# A nanobody against a yippee-like protein

The target is Protein yippee-like from Eumetazoa, possibly a single domain of it: MGRIFLDHIGGSRLFSCAACDTILTNRSELISTRFTGATGRAFLFNRVVNLSYRYDVQDRVMLTGRHMVRDVSCKNCDAKLGWIYEFATEDNQRYKEGRVILERALVTESDGIDEHMGDD

The starting binder is a 124-residue nanobody: QVQLQESGGGLVQAGGSLRLSCAASGRTSGLFIMGWFRQAPGKEREFVAAVRLSDGTTYYADSVKGRFTISRDNAKNTVFLQMNSLKPEDTAVYYCAGAARYSGLGSYGIEHYWGKGTQVTVSS

Predicted starting complex, target first:
Amino acid sequence: MGRIFLDHIGGSRLFSCAACDTILTNRSELISTRFTGATGRAFLFNRVVNLSYRYDVQDRVMLTGRHMVRDVSCKNCDAKLGWIYEFATEDNQRYKEGRVILERALVTESDGIDEHMGDD
Amino acid sequence: QVQLQESGGGLVQAGGSLRLSCAASGRTSGLFIMGWFRQAPGKEREFVAAVRLSDGTTYYADSVKGRFTISRDNAKNTVFLQMNSLKPEDTAVYYCAGAARYSGLGSYGIEHYWGKGTQVTVSS
Repeated sequence: MGRIFLDHIGGSRLFSCAACDTILTNRSELISTRFTGATGRAFLFNRVVNLSYRYDVQDRVMLTGRHMVRDVSCKNCDAKLGWIYEFATEDNQRYKEGRVILERALVTESDGIDEHMGDD
Repeated sequence: QVQLQESGGGLVQAGGSLRLSCAASGRTSGLFIMGWFRQAPGKEREFVAAVRLSDGTTYYADSVKGRFTISRDNAKNTVFLQMNSLKPEDTAVYYCAGAARYSGLGSYGIEHYWGKGTQVTVSS
């Protein structure tokens, strides 16, 4: 198992690609855990590094309206990881534009340098 | 950065038509979508229509579907909103909007741009 550091994000409680351990993001960038992808639970993040963004734009019709998304994969190993929202037709959904979904099953969470205990 | 300039607003009677234009200038290479929002007095700004610049795919709010048509002129980075069968409830300031992709400091982002707005008034 190899790890390639293309970019560094810092922080505590890191998330990495489950296939190759490339670091992707951290707990402080997590916006919501209440999303669903093809593999189950999915996490919405404010900022993620070390991704490849596929050219193919997809229109998805969701319960919350139409969304324009692009699939994302690990820059190091090309494993599919989730998608980025680029446009939403419903005004209450626009907070997602520019934000990335990583599927829980496709990433691993590890302790960082400085871990915050959750309120829950 | 990107500057957006609207034109074509005005006063029109119900049932009439207007055509809005929006020209983009500046660093437009990252723009991937342009469109229109509107805001009536005392109301939240709402989405009206958008066009994806790469392939011309269009998006419409339900309230304007069938009455409004968005189109583009890729050679000039200009989009148009043809507004037909106008109703008094279409009265609002119409804002041109665009979004551009950018990449920096190891991350990907979406930057949003807004015009100053143009008034559309539909009298009964």

The site is mostly a strand surface, where target M68, I84 and F87 lie among the charged D59, R66, R70 and E86. Target T89 and E97 sit in loops, and D91 and R94 in a helix. Numbering runs sequentially along each chain, without an antibody scheme.

All structures and binding outcomes here are computed, and none comes from an assay. Each mutant is built on the baseline, the best design so far.

## CDR3 and the surface around target E86

The thing to know about Y108->S/H112->D is that it greatly weakens the predicted interaction. In the baseline, binder Y108 rests against target Y53 and I84 and hydrogen-bonds to R70 and E86, while binder H112 hydrogen-bonds to target E97. Serine is probably too short to replace the tyrosine, and aspartate would face another acid. The mutant has no reliable pose, and either change could be responsible.

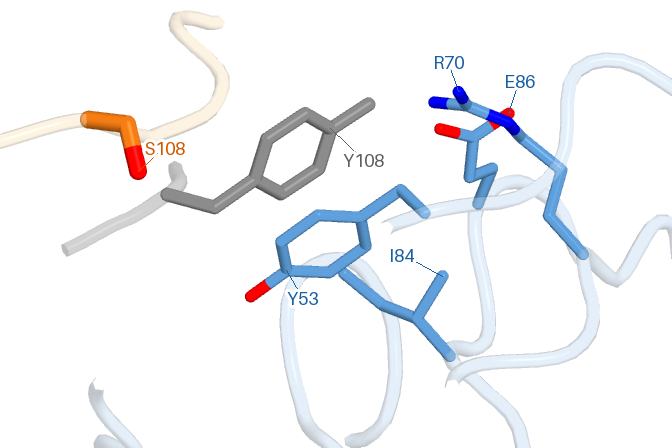
Y108->S overlaid on the baseline pose near target Y53, R70, I84 and E86, with the old side chain gray, the new one orange and target residues blue. These views use one predicted model apiece and draw its polar contacts as dashes; the text follows the consensus of the predictions, so the two can differ.

Should the binder carry G106->R, its predicted affinity falls sharply. The CDR3 glycine only grazes target D7 and V48 to N50, and the arginine merely brushes H8, R47 and V49. Elsewhere, binder F47 loses its backbone hydrogen bond to target D91. A long cation may sit poorly beside target R47, though such light contacts hardly explain so large a loss.

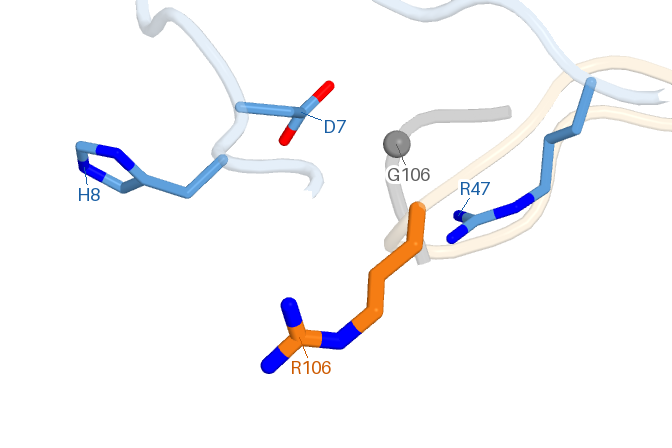
G106->R beside target D7, H8 and R47.

R101->V/L105->H against the baseline: a large advantage to the baseline in predicted binding. Binder R101 forms a salt bridge with target E86, despite the like charge of target R70 nearby, whereas L105 has no steady contact. Valine cannot make that bridge, which makes it the likelier culprit, but the changes come together and the mutant cannot be placed with confidence.

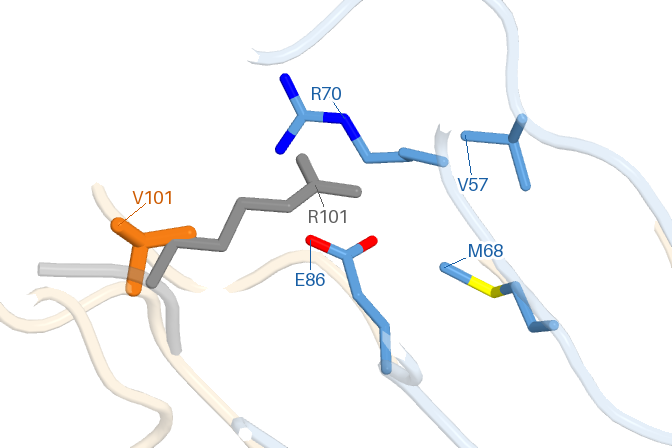
R101->V overlaid on the baseline pose near target V57, M68, R70 and E86.

With Y108->V, the modelled interaction is much weaker, and no convincing pose emerges. This isolates position 108. Valine is hydrophobic, but it presumably lacks the reach to cover target Y53 and I84, and it offers no hydrogen bond to R70 or E86.

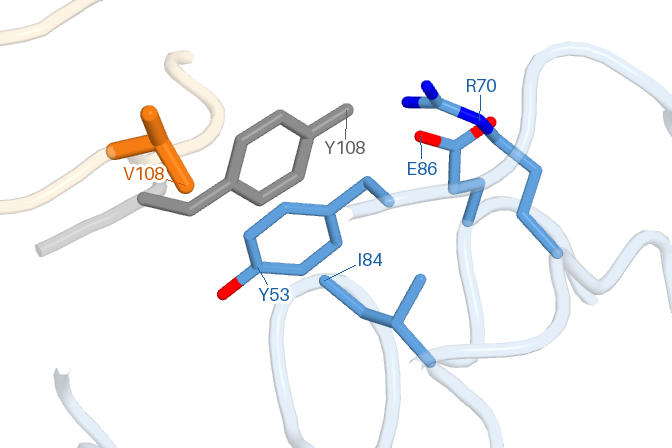
Y108->V overlaid on the baseline pose among target Y53, R70, I84 and E86.

Give the binder R101->A/G106->A and its expected affinity drops steeply. The salt bridge to target E86 is again removed, and a methyl group is added where the glycine skims the target. The pose becomes uncertain. Two poor mutants now lack R101, which suggests the bridge matters, although neither tests it alone.

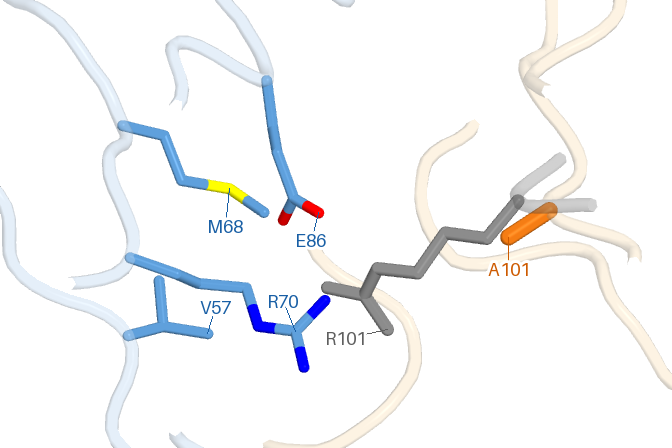
R101->A overlaid on the baseline pose near target V57, M68, R70 and E86.

## CDR1, CDR2 and the patch around target M68

Y59->R versus the baseline: predicted binding strongly favors the baseline. Binder Y59, in CDR2, hydrogen-bonds to target D59 and lies against R66, F87 and T89. Arginine could in principle pair with the aspartate, yet no dependable pose results. It gives up the aromatic ring and would bring positive charge near target R66, and either could hurt.

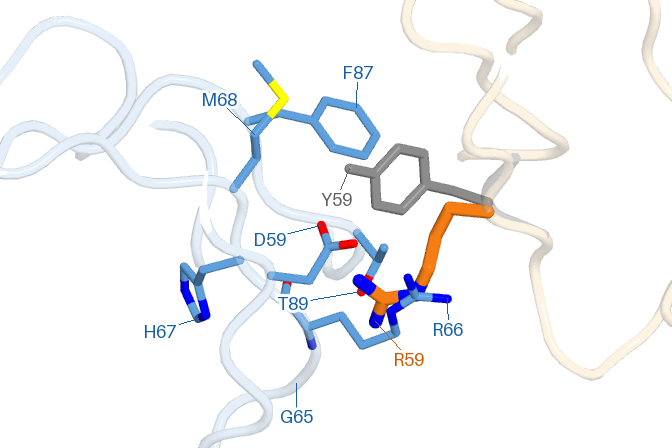
Y59->R overlaid on the baseline pose near target D59, R66, M68, F87 and T89.

What F32->T/Y59->F does is weaken the computed interaction severely. Binder F32, in CDR1, covers target M68 and E86, and threonine offers far less surface. Phenylalanine at 59 keeps the ring but lacks the hydroxyl for target D59. With two changes and no trustworthy pose, we cannot say how much that hydroxyl is worth.

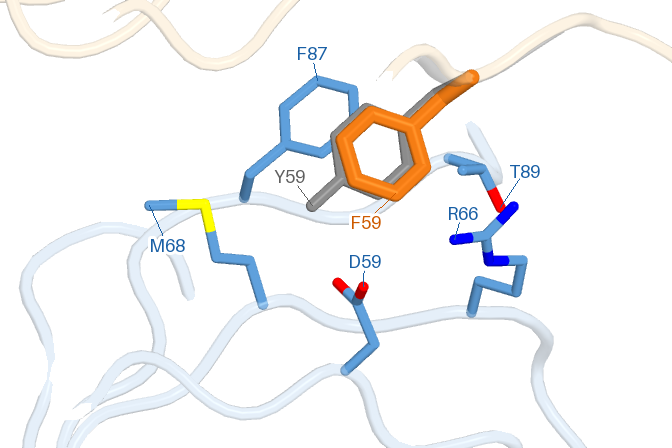
Y59->F overlaid on the baseline pose near target D59, R66, M68, F87 and T89.

## CDR3 along target G98 and E97

If the binder carries I110->V, its predicted affinity falls a long way. Binder I110 sits against target E86 and G98, and valine is just one carbon smaller, yet the model no longer settles on a pose. A glycine leaves the target backbone exposed, so the fit may depend on exact side-chain shape. Even so, the contacts alone would not suggest a loss this large.

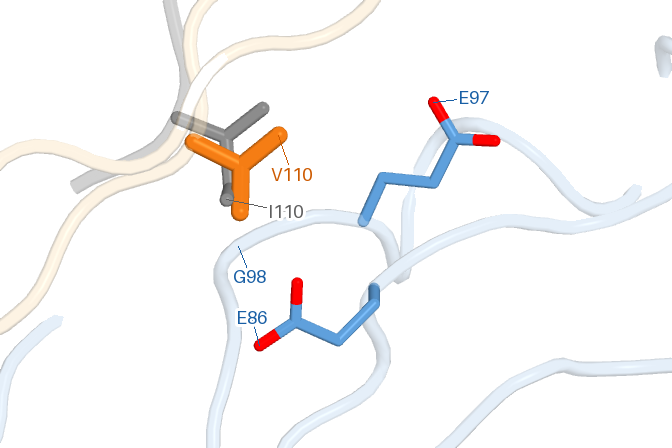
I110->V beside target E86, E97 and G98.

G106->D/Y108->R against the baseline: the baseline wins widely on predicted binding. Arginine replaces the ring that lies on target Y53 and I84 and may be repelled by R70, while aspartate puts an acid near target D7. The mutant's placement is unreliable, so both explanations are conjecture.

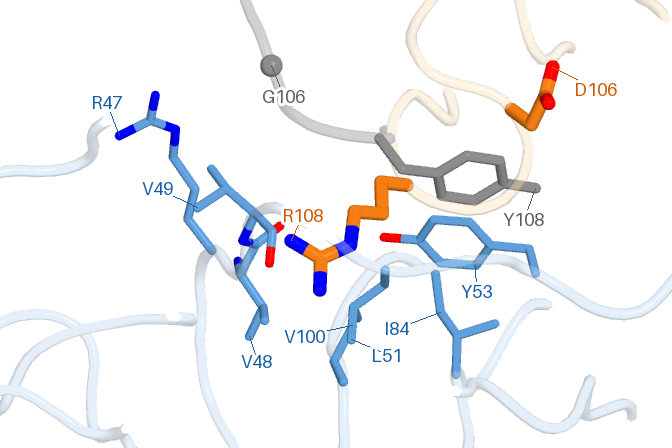
G106->D/Y108->R overlaid on the baseline pose near target R47, V49, Y53 and I84.

The point about S103->R/H112->D is that it weakens the modelled interaction dramatically, leaving no credible pose. Binder S103 has no lasting target contact to lose. At 112, a hydrogen-bond partner of target E97 again becomes an acid. Repulsion would fit both mutants carrying D112, but each has a second change.

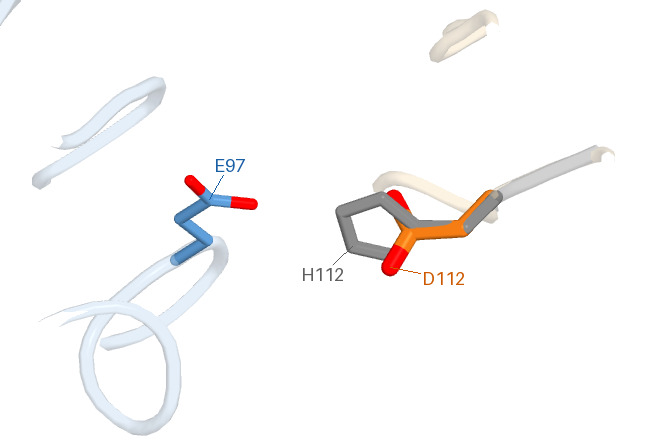
H112->D overlaid on the baseline pose beside target E97.

## Target D59, R70 and their hydrophobic neighbors

Should the binder carry F32->N/R52->I, its expected affinity plunges. Binder R52, in CDR2, lies along target V57 and M68 and forms a salt bridge with D59. Isoleucine has no charge to offer, and asparagine removes the neighboring ring from target M68 and E86. No firm pose remains, and the two effects cannot be separated.

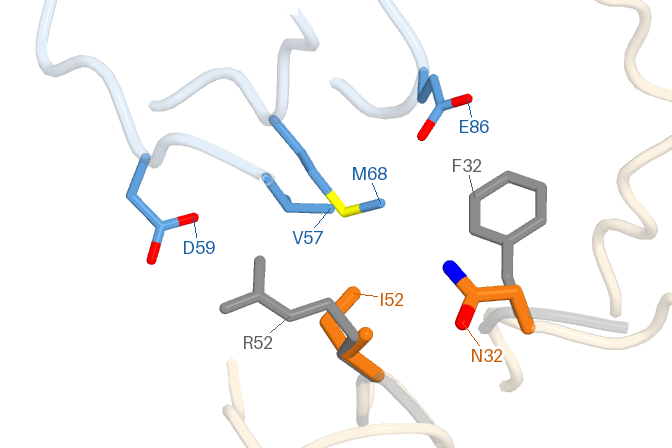
F32->N/R52->I overlaid on the baseline pose near target V57, D59, M68 and E86.

Y108->F versus the baseline: the predicted advantage goes heavily to the baseline. Only the hydroxyl is removed, yet the pose becomes uncertain. The ring could still cover target Y53 and I84, so the hydrogen bonds to R70 and E86 appear crucial. Every replacement tried at 108 lacks that hydroxyl on a ring.

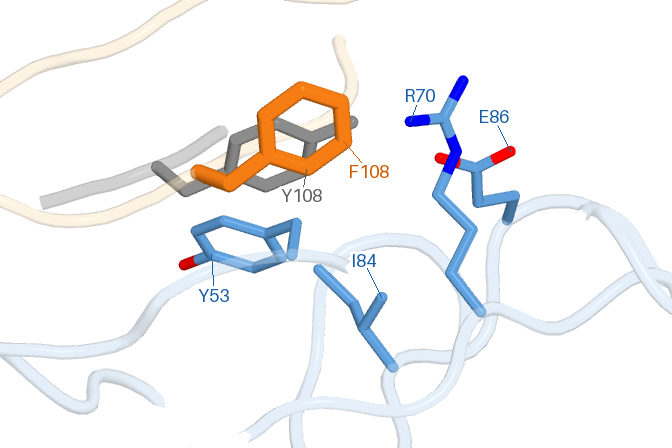
Y108->F among target Y53, R70, I84 and E86.

The thing about R52->V is that it greatly weakens the predicted interaction, again without a secure pose. Here position 52 changes alone. Hydrophobicity near target V57 and M68 seems insufficient: like isoleucine, valine has neither arginine's length nor its charge for target D59.

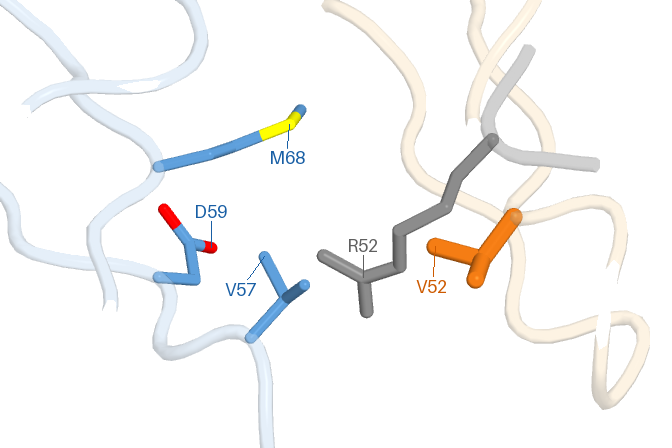
R52->V beside target V57, D59 and M68.

## The edges of the site, around target R47 and R94

Put S107->Y into the binder and its predicted affinity rises. The CDR3 serine only grazes target R47 and V48, whereas the tyrosine packs against R47. Aromatic rings make good partners for arginine, so this plausibly adds useful surface without sacrificing an existing bond. Binder T58 also gains a backbone hydrogen bond to target R66. This mutant becomes the baseline, the first change to be kept.

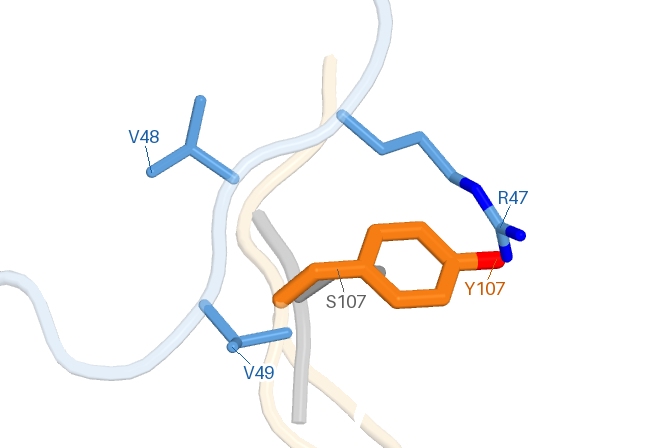
S107->Y beside target R47, V48 and V49.

Y59->S/I110->Y against the new baseline: a large advantage to the baseline in computed binding. Serine keeps a hydroxyl but loses the ring that spans target D59, R66, F87 and T89. Tyrosine may be too bulky for the spot isoleucine fills against target E86 and G98. The pose is unresolved, and neither change can be singled out.

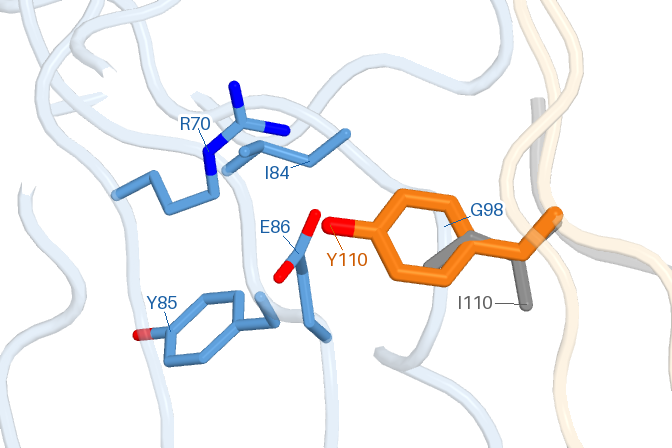
I110->Y overlaid on the baseline pose near target R70, I84, Y85, E86 and G98.

The thing to know about G106->S/H112->R is that it strengthens the predicted interaction. Binder S106, much like the glycine, just brushes target D7 and V49. Where histidine made a hydrogen bond to target E97, R112 forms a salt bridge. It also hydrogen-bonds to the backbone of target A88 and lies against F87 and R94, despite R94's like charge.

The neighbors adjust too. Binder I33 picks up target M68, binder R45 meets target D91, and binder F37 shifts from target R94 to F87. Binder F47 loses its contact with target F87 and its backbone bond to D91, so that bond looks dispensable. The contacts point to R112 as the source of the gain, but no mutant isolates it. Both changes are kept.

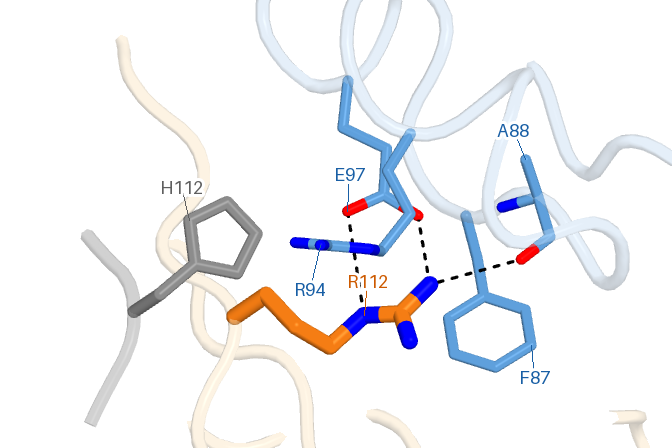
H112->R among target F87, A88, R94 and E97.

## What the target wants

The best design carries G106->S/S107->Y/H112->R, has a confidently modelled interface and is predicted to bind better than the start: QVQLQESGGGLVQAGGSLRLSCAASGRTSGLFIMGWFRQAPGKEREFVAAVRLSDGTTYYADSVKGRFTISRDNAKNTVFLQMNSLKPEDTAVYYCAGAARYSGLSYYGIERYWGKGTQVTVSS

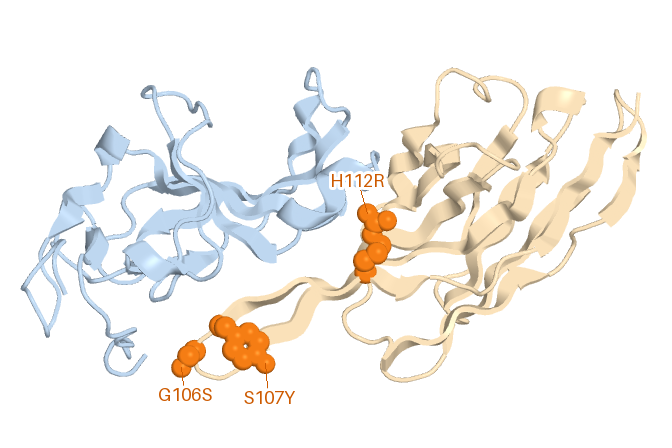
The final complex, with the target pale blue, the binder pale orange and side chains that differ from the start as orange spheres.

The predictions favor side chains that pack and make a polar bond at once. Binder 108 wants tyrosine, with its ring on target Y53 and I84 and its hydroxyl at R70 and E86. Binder R52 and Y59 both engage target D59 while covering nearby surface, and binder 110 favors isoleucine against target E86 and G98. Single changes support each of these. Binder F32 and R101, both on target E86, also look worth keeping, though they were changed only in pairs.

At the edges, the models favor tyrosine at 107, although its contact with target R47 is not prominent in the final complex. They also favor arginine at 112 for target E97, together with a small serine at 106. Binder I33 and framework residues F37, R45, F47 and W114 complete the surface over target M68, F87, T89, D91 and R94.

The predictions argue against arginine at 106, probably against an acid at 112, and above all against trimming the central contacts, where losing one hydroxyl or one carbon is enough to unsettle the modelled complex.